Client: The target is a tail fiber assembly protein from Enterobacterales.

Target sequence: MSNYSTDIETAKLGEDGLSEKAGWTTVYHVDQSKGEYQSASMEYLILGVGLPAHSYPDKPELPPAGKALCRAADVKSWEFSPDHRGQTVYSTETRQEQTVTQFGELPDNVTQLKPESVFDTWDGKKWVTDCIFACERSSIRI

Starting minibinder: GLSAREVLEVKRLMAEFLAENYRLILTDEDIRIAAREFLDLIGLSDEDFEFVYNEFKNWVEKYPRQ

Folding the sequences together gives this model.
């Protein structure tokens, strides 16, 4: 008798993360550094073998605008993280401009707000012109 | 380069190769040696070496050694 099948040989992962049935499965890869989602691929699992390093079986939802897609630190779920990469920020201490290169919350010592002048100081929410510096520089009476 | 179908066939062959040889692959140098051996065995060109090496690197630790 013929053993025809129209089914793809499909793997089955057990609760321990090891294959209980050899076959193909879709795997979702992340980078090694911060666990940012990279790509999906079809992988063939041998019976009793887990997924390749830096990969997971659960399909992520795509992130909304302004978020990066990454694996949570406990590696059990996907999460969205703020993504300011490519944006210009300014040190709240020095006013120095820099470009964001990492996803994640911006540190407290930078702002996206551009200072108007070298006399501006950061008050925790906005740039304010230091009246002492501005008055002395433009002092009509002094 | 490899077509999408060729990549899938190569991945299945890699899985079979690793299943038979993983206990001999202990160091990064062993991974490179195994990748070269596999590349030669199935007739892939040298340009595919990094692909095979990276695949073996990501898989080899997933096989039970005890």
């Amino acid at each position: 008798m013929s053993n025809y099948s129209t089914d793809i040989e499909t793997a089955k992962l057990g609760e321990d993360g090891l294959s209980e049935k050899a076959g193909w499965t879709t795997v979702y890869h992340v980078d090694q550094s911060k666990g940012e989602y990279q790509s999906a691929s079809m992988e063939y699992l041998i019976l009793g073998v887990g997924l390749p390093a830096h990969s997971y079986p659960d399909k992520p939802e795509l992130p909304p605008a302004g978020k990066a897609l990454c694996r949570a630190a406990d590696v059990k779920s996907w999460e969205f993280s703020p993504d300011h990469r490519g944006q210009t920020v300014y040190s709240t201490e020095t006013r120095q401009e820099q470009t964001v290169t990492q996803f994640g919350e911006l540190p407290d010592n930078v702002t996206q707000l551009k200072p108007e002048s070298v006399f501006d100081t950061w008050d925790g929410k906005k740039w304010v012109t230091d009246c002492i510096f501005a008055c002395e520089r433009s002092s009509i009476r002094i | 380069g490899l077509s999408a179908r060729e990549v899938l066939e190569v991945k299945r062959l890699m899985a079979e190769f690793l299943a038979e040889n993983y206990r001999l692959i202990l160091t990064d140098e062993d991974i490179r040696i195994a990748a070269r051996e596999f590349l030669d065995l199935i007739g892939l060109s040298d340009e595919d070496f990094e692909f095979v090496y990276n695949e073996f690197k990501n898989w080899v630790e997933k096989y039970p050694r005890q």

Consultant: All structures and outcomes here are computed rather than measured, with each replacement judged by how a model scores the predicted interface.

Client: Binder Leu8, in helix 1, rests against target Trp24. What does Leu8 to Pro do?

Consultant: It scores below the start, with no reliable placement on the target. Proline probably disturbs the helix.

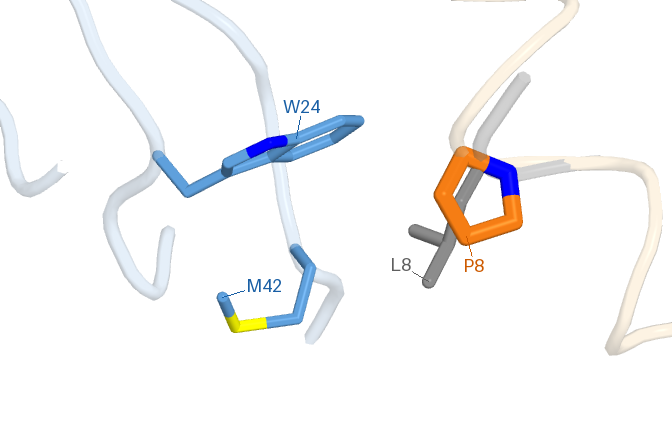
Leu8 to Pro near target Trp24 and Met42, with the old side chain gray, the new orange and target residues blue. Here and below, any dashes link polar atoms that lie close in one sampled model; the text counts only contacts that most of the models share.

Client: What about Ala15 to Trp, Glu55 to Ser and Asn58 to Val?

Consultant: Ala15 touches target Ile46, Glu55 lies near target Glu43, and Asn58 shares a backbone hydrogen bond with target Ala53. Predicted affinity is lower and the binding position uncertain. Tryptophan may crowd Ile46, but no replacement is isolated.

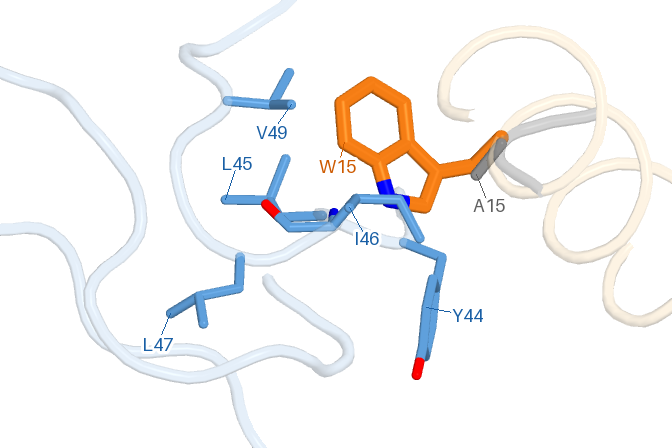
Ala15 to Trp beside target Tyr44 and Ile46.

Client: And Trp59 to Arg? That helix 3 tryptophan contacts target Glu43, Leu45, Val49 and Pro52.

Consultant: The modelled interaction gets weaker, and no clear arrangement emerges. This largely nonpolar patch probably prefers a broad ring to a charge.

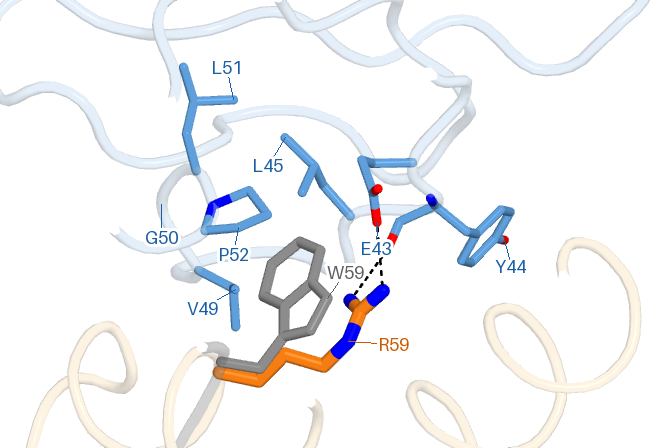
Trp59 to Arg among target Glu43, Leu45, Val49 and Pro52.

Client: Suppose Arg12 to Ile, Ala15 to Trp and Lys62 to Trp come together?

Consultant: On the target, Arg12 meets Trp24 and Tyr44, Ala15 meets Ile46, and Lys62 lies along Leu51, Pro52 and Ala53. This variant is inferior by the score. Its placement is unreliable, and the three effects cannot be separated.

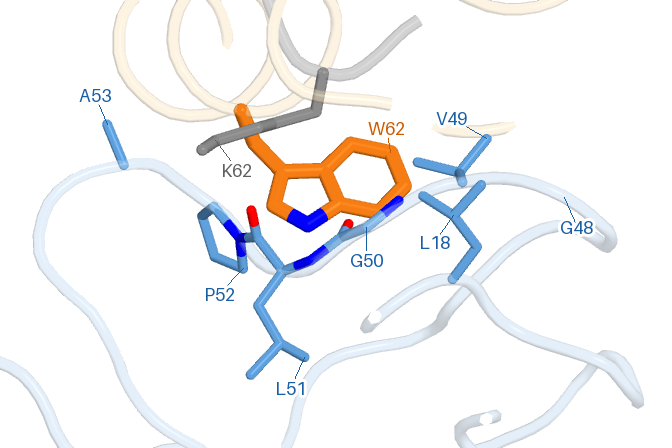
Lys62 to Trp beside target Leu51, Pro52 and Ala53.

Client: How about Leu8 to Val, Glu55 to Arg and Lys62 to Thr, which alter the residues facing target Trp24, Glu43 and the Pro52 loop?

Consultant: They score below the start, without a trustworthy complex. Shorter side chains at 8 and 62 may sacrifice more packing than a favorable charge repays.

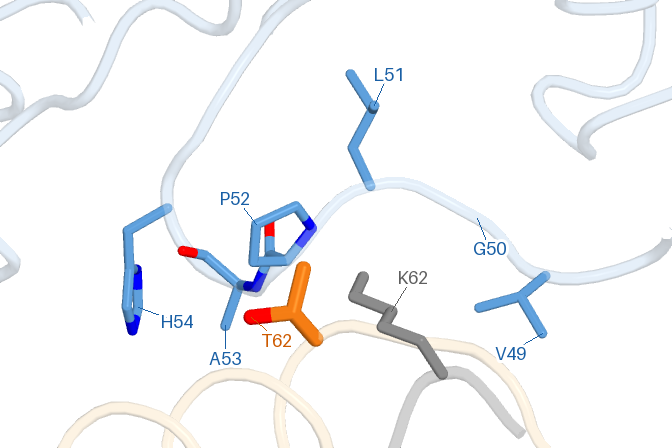
Lys62 to Thr near target Leu51, Pro52 and Ala53.

Client: What does Leu8 to Lys do at the contact with target Trp24?

Consultant: Predicted affinity is lower, and the docking is unresolved. Taken with proline and valine, this suggests that leucine's nonpolar reach and helical preference suit the site.

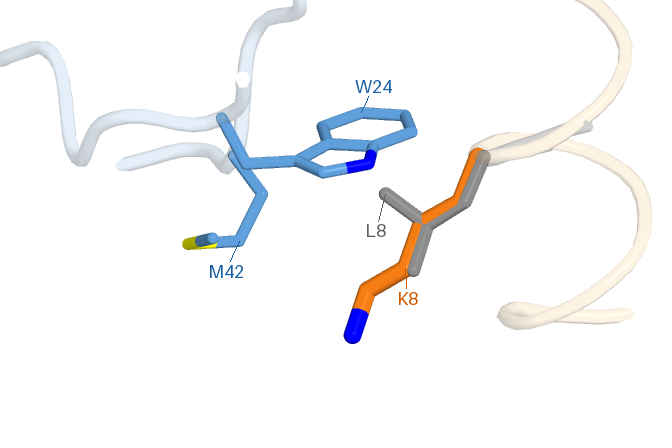
Leu8 to Lys near target Trp24 and Met42.

Client: And Ala15 to Gly, where the methyl group meets target Ile46?

Consultant: It is inferior by the score, with no dependable placement. Glycine removes that methyl and may loosen the helix.

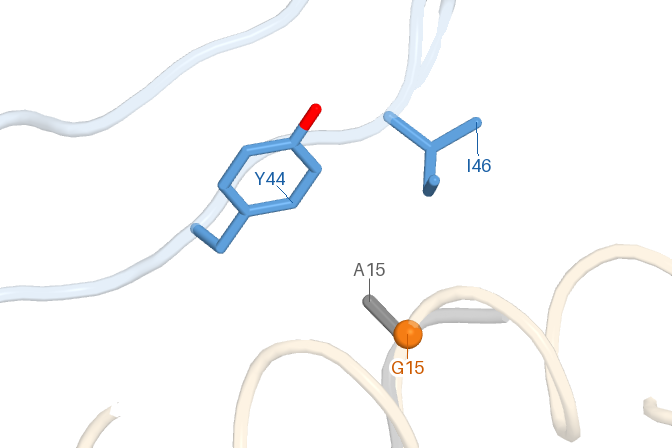
Ala15 to Gly beside target Tyr44 and Ile46.

Client: Arg12 lies against target Trp24 and Tyr44. How does Arg12 to Met fare?

Consultant: The modelled interaction gets weaker, leaving the new contacts uncertain. Those aromatic rings may favor a positively charged neighbor.

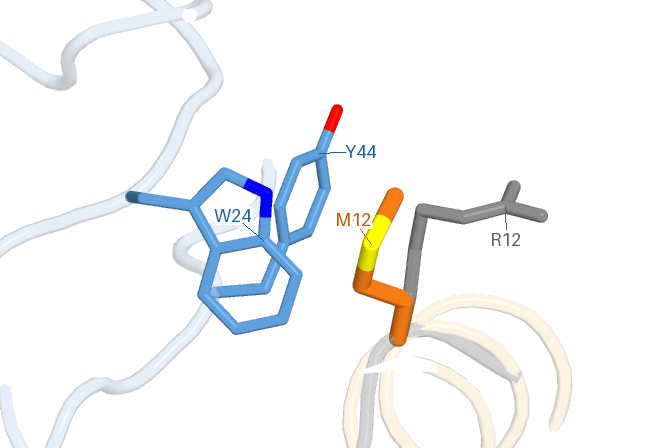
Arg12 to Met beside target Trp24 and Tyr44.

Client: What of Arg12 to Tyr, Glu50 to Asp and Lys62 to Gln?

Consultant: Arg12 faces those same rings and Lys62 the target's Pro52 loop, while Glu50 has no consistent partner. The variant scores below the start and cannot be placed reliably. Losing the charge at 12 could contribute.

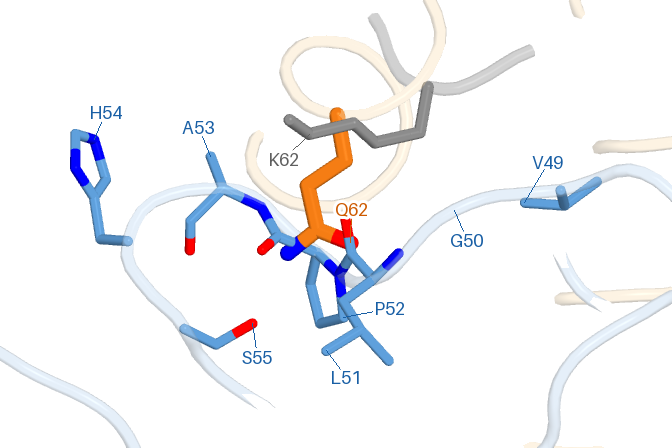
Lys62 to Gln near target Leu51, Pro52 and Ala53.

Client: And Ala15 to Ile, Asn58 to Trp and Trp59 to Tyr? The originals touch target Ile46, Ala53 and the Leu45 patch, respectively.

Consultant: Predicted affinity is lower, with no convincing arrangement. Extra bulk at 15 or a smaller ring at 59 might be responsible.

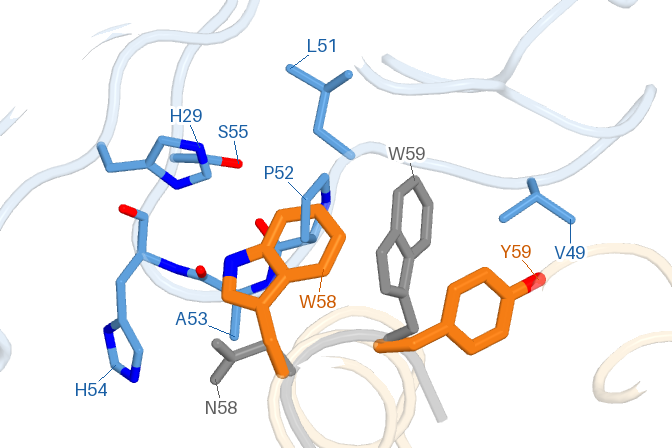
Trp59 to Tyr and Asn58 to Trp near target His29, Val49, Pro52 and Ala53.

Client: Binder Glu16 makes no lasting target contact. What happens with Glu16 to Trp?

Consultant: It is inferior to the start by the score, and its placement is doubtful. The contacts don't explain why.

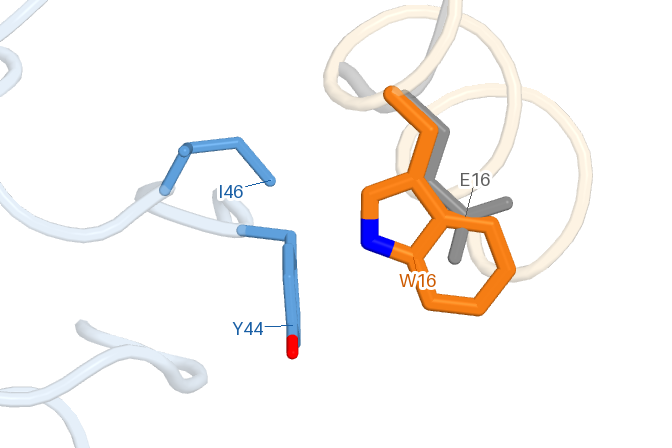
Glu16 to Trp near target Tyr44 and Ile46.

Client: What about Glu55 to Tyr, Asn58 to Asp and Lys62 to Trp?

Consultant: Glu55 sits near the like charge of target Glu43, Asn58 bonds to target Ala53, and Lys62 lines the Pro52 loop. Predicted affinity is far higher, so this variant replaces the start as the running best. Tyr55 only grazes target Glu43 and Tyr44, Asp58 brushes Pro52, and Trp62 covers Leu51, Pro52 and Ala53. Less repulsion and broader nonpolar packing plausibly help, though no single replacement earns the credit. Trp62 also appears in an earlier, inferior variant, so context matters.

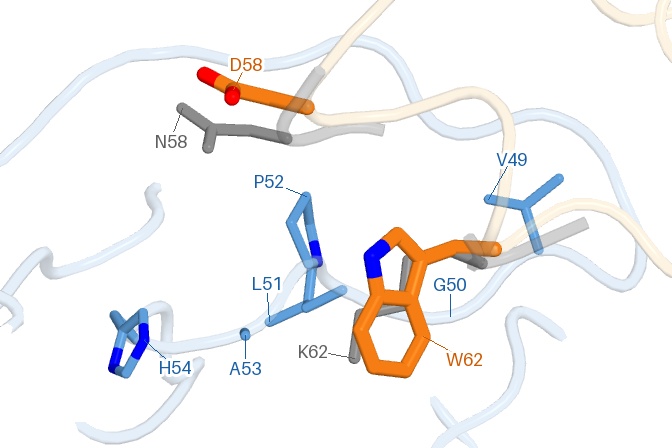
Lys62 to Trp and Asn58 to Asp beside target Leu51, Pro52 and Ala53.

Client: From there, what do Arg12 to Ile, Asp58 to Trp and Tyr63 to Trp do?

Consultant: Arg12 now has a salt bridge to target Glu9 besides its aromatic contacts, Asp58 skims target Pro52, and Tyr63, in a binder loop, meets target Ile46 and Val49. The variant scores below the running best. Ile12 keeps the aromatic contacts but loses the bridge, and Trp63 keeps only Val49. Binder Ala15 also loses Ile46, and Trp59 loses target Glu43. These losses apparently outweigh Trp58's packing against target His29, Glu43 and Pro52 and a new hydrogen bond from Tyr55 to Glu43.

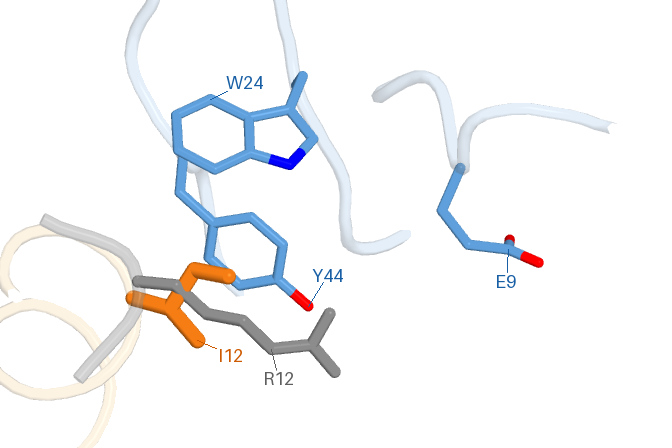
Arg12 to Ile near target Glu9, Trp24 and Tyr44.

Client: And Arg12 to Lys alone, facing target Glu9, Trp24 and Tyr44?

Consultant: The modelled interaction gets stronger, making this the running best. Lysine retains the salt bridge and the aromatic contacts. Its smaller charged tip may fit more easily, but the unchanged partners don't explain the gain.

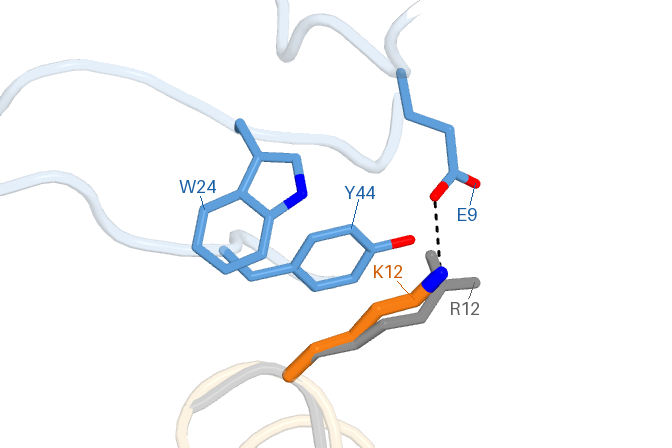
Arg12 to Lys near target Glu9, Trp24 and Tyr44.

Client: How does Tyr63 to Leu fare, given the tyrosine's contacts with target Ile46 and Val49?

Consultant: It scores far below the running best. Leu63 hardly reaches Val49, while binder Ala15 loses Ile46 and Trp59 loses target Glu43. Trp62 trades a backbone hydrogen bond with target Gly50 for a bond to Leu51's backbone. Since the tryptophan variant also loses Ile46, tyrosine's particular shape may help seat the binder.

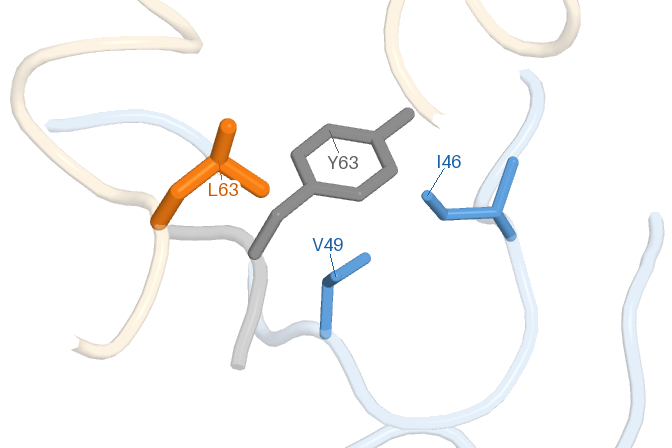
Tyr63 to Leu beside target Ile46 and Val49.

Client: What about Arg23 to Lys, at a helix 1 position without a regular target partner?

Consultant: Predicted affinity is about unchanged, so the running best keeps arginine. Lysine finds no steady partner either, which probably explains the indifference.

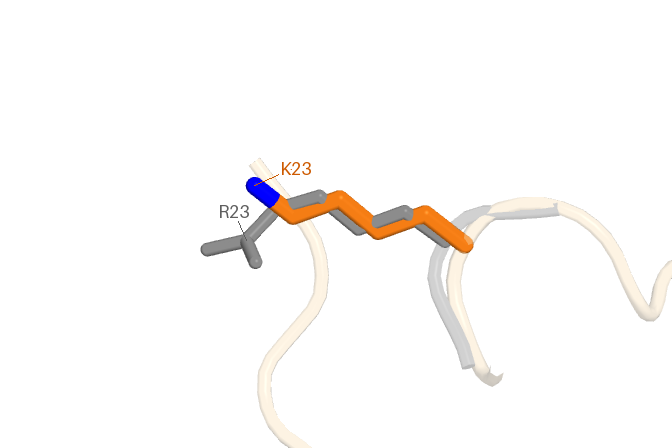
Arg23 to Lys, with no target residue close enough to draw.

Client: And Ala15 to Phe, at the contact with target Ile46?

Consultant: The modelled interaction gets far weaker, and the binder has no reliable placement. The ring probably cannot fit where the helix approaches Ile46.

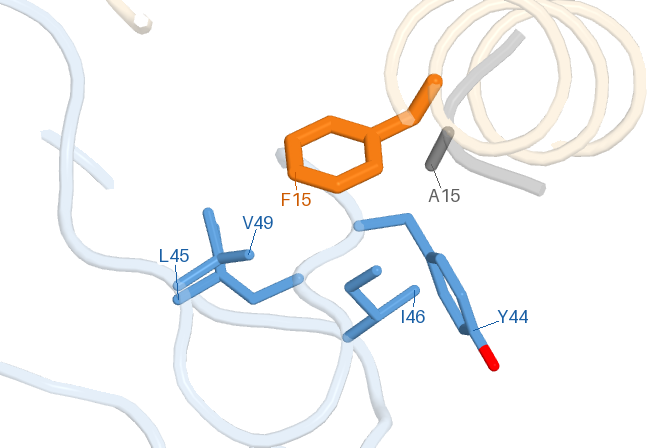
Ala15 to Phe near target Tyr44, Leu45, Ile46 and Val49.

Client: Which design is best overall?

Consultant: The one carrying Arg12 to Lys, Glu55 to Tyr, Asn58 to Asp and Lys62 to Trp. It scores far above the start, although confidence in its predicted interface is only moderate.

Final sequence: GLSAREVLEVKKLMAEFLAENYRLILTDEDIRIAAREFLDLIGLSDEDFEFVYNYFKDWVEWYPRQ

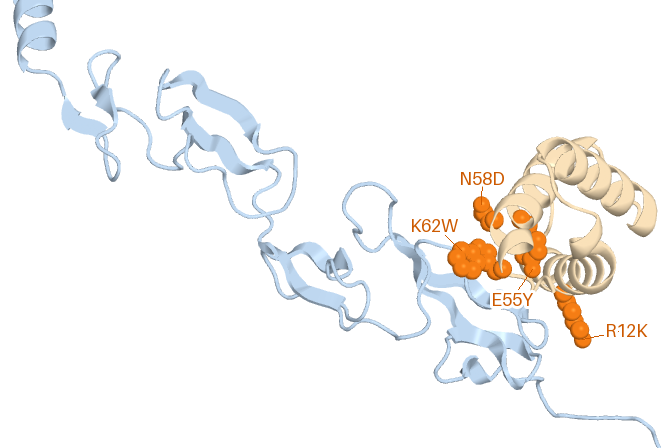
The final complex, with the target pale blue, the binder pale orange and side chains that differ from the start as orange spheres.

Client: What does this target want from a binder?

Consultant: In helix 1, the predictions favor leucine at 8 against target Trp24 and alanine at 15 against target Ile46, which binder Ala19 also touches. Position 12 suits a positive charge, preferably lysine, by target Glu9, Trp24 and Tyr44. Binder Lys11, never varied, bridges to target Glu43 and hydrogen bonds to Met42's backbone.

Further along, they favor aromatics over the target's nonpolar strand and loop: Trp59 on Leu45, Val49 and Pro52, Trp62 along Leu51 through Ala53, and Tyr63 on Ile46 and Val49. Trp62, Asp58 and an uncharged Tyr55 near target Glu43 are supported only as a set. The predictions argue against proline or lysine at 8, losing the charge at 12, glycine or bulk at 15, tryptophan at 16, and giving up the rings at 59 or 63.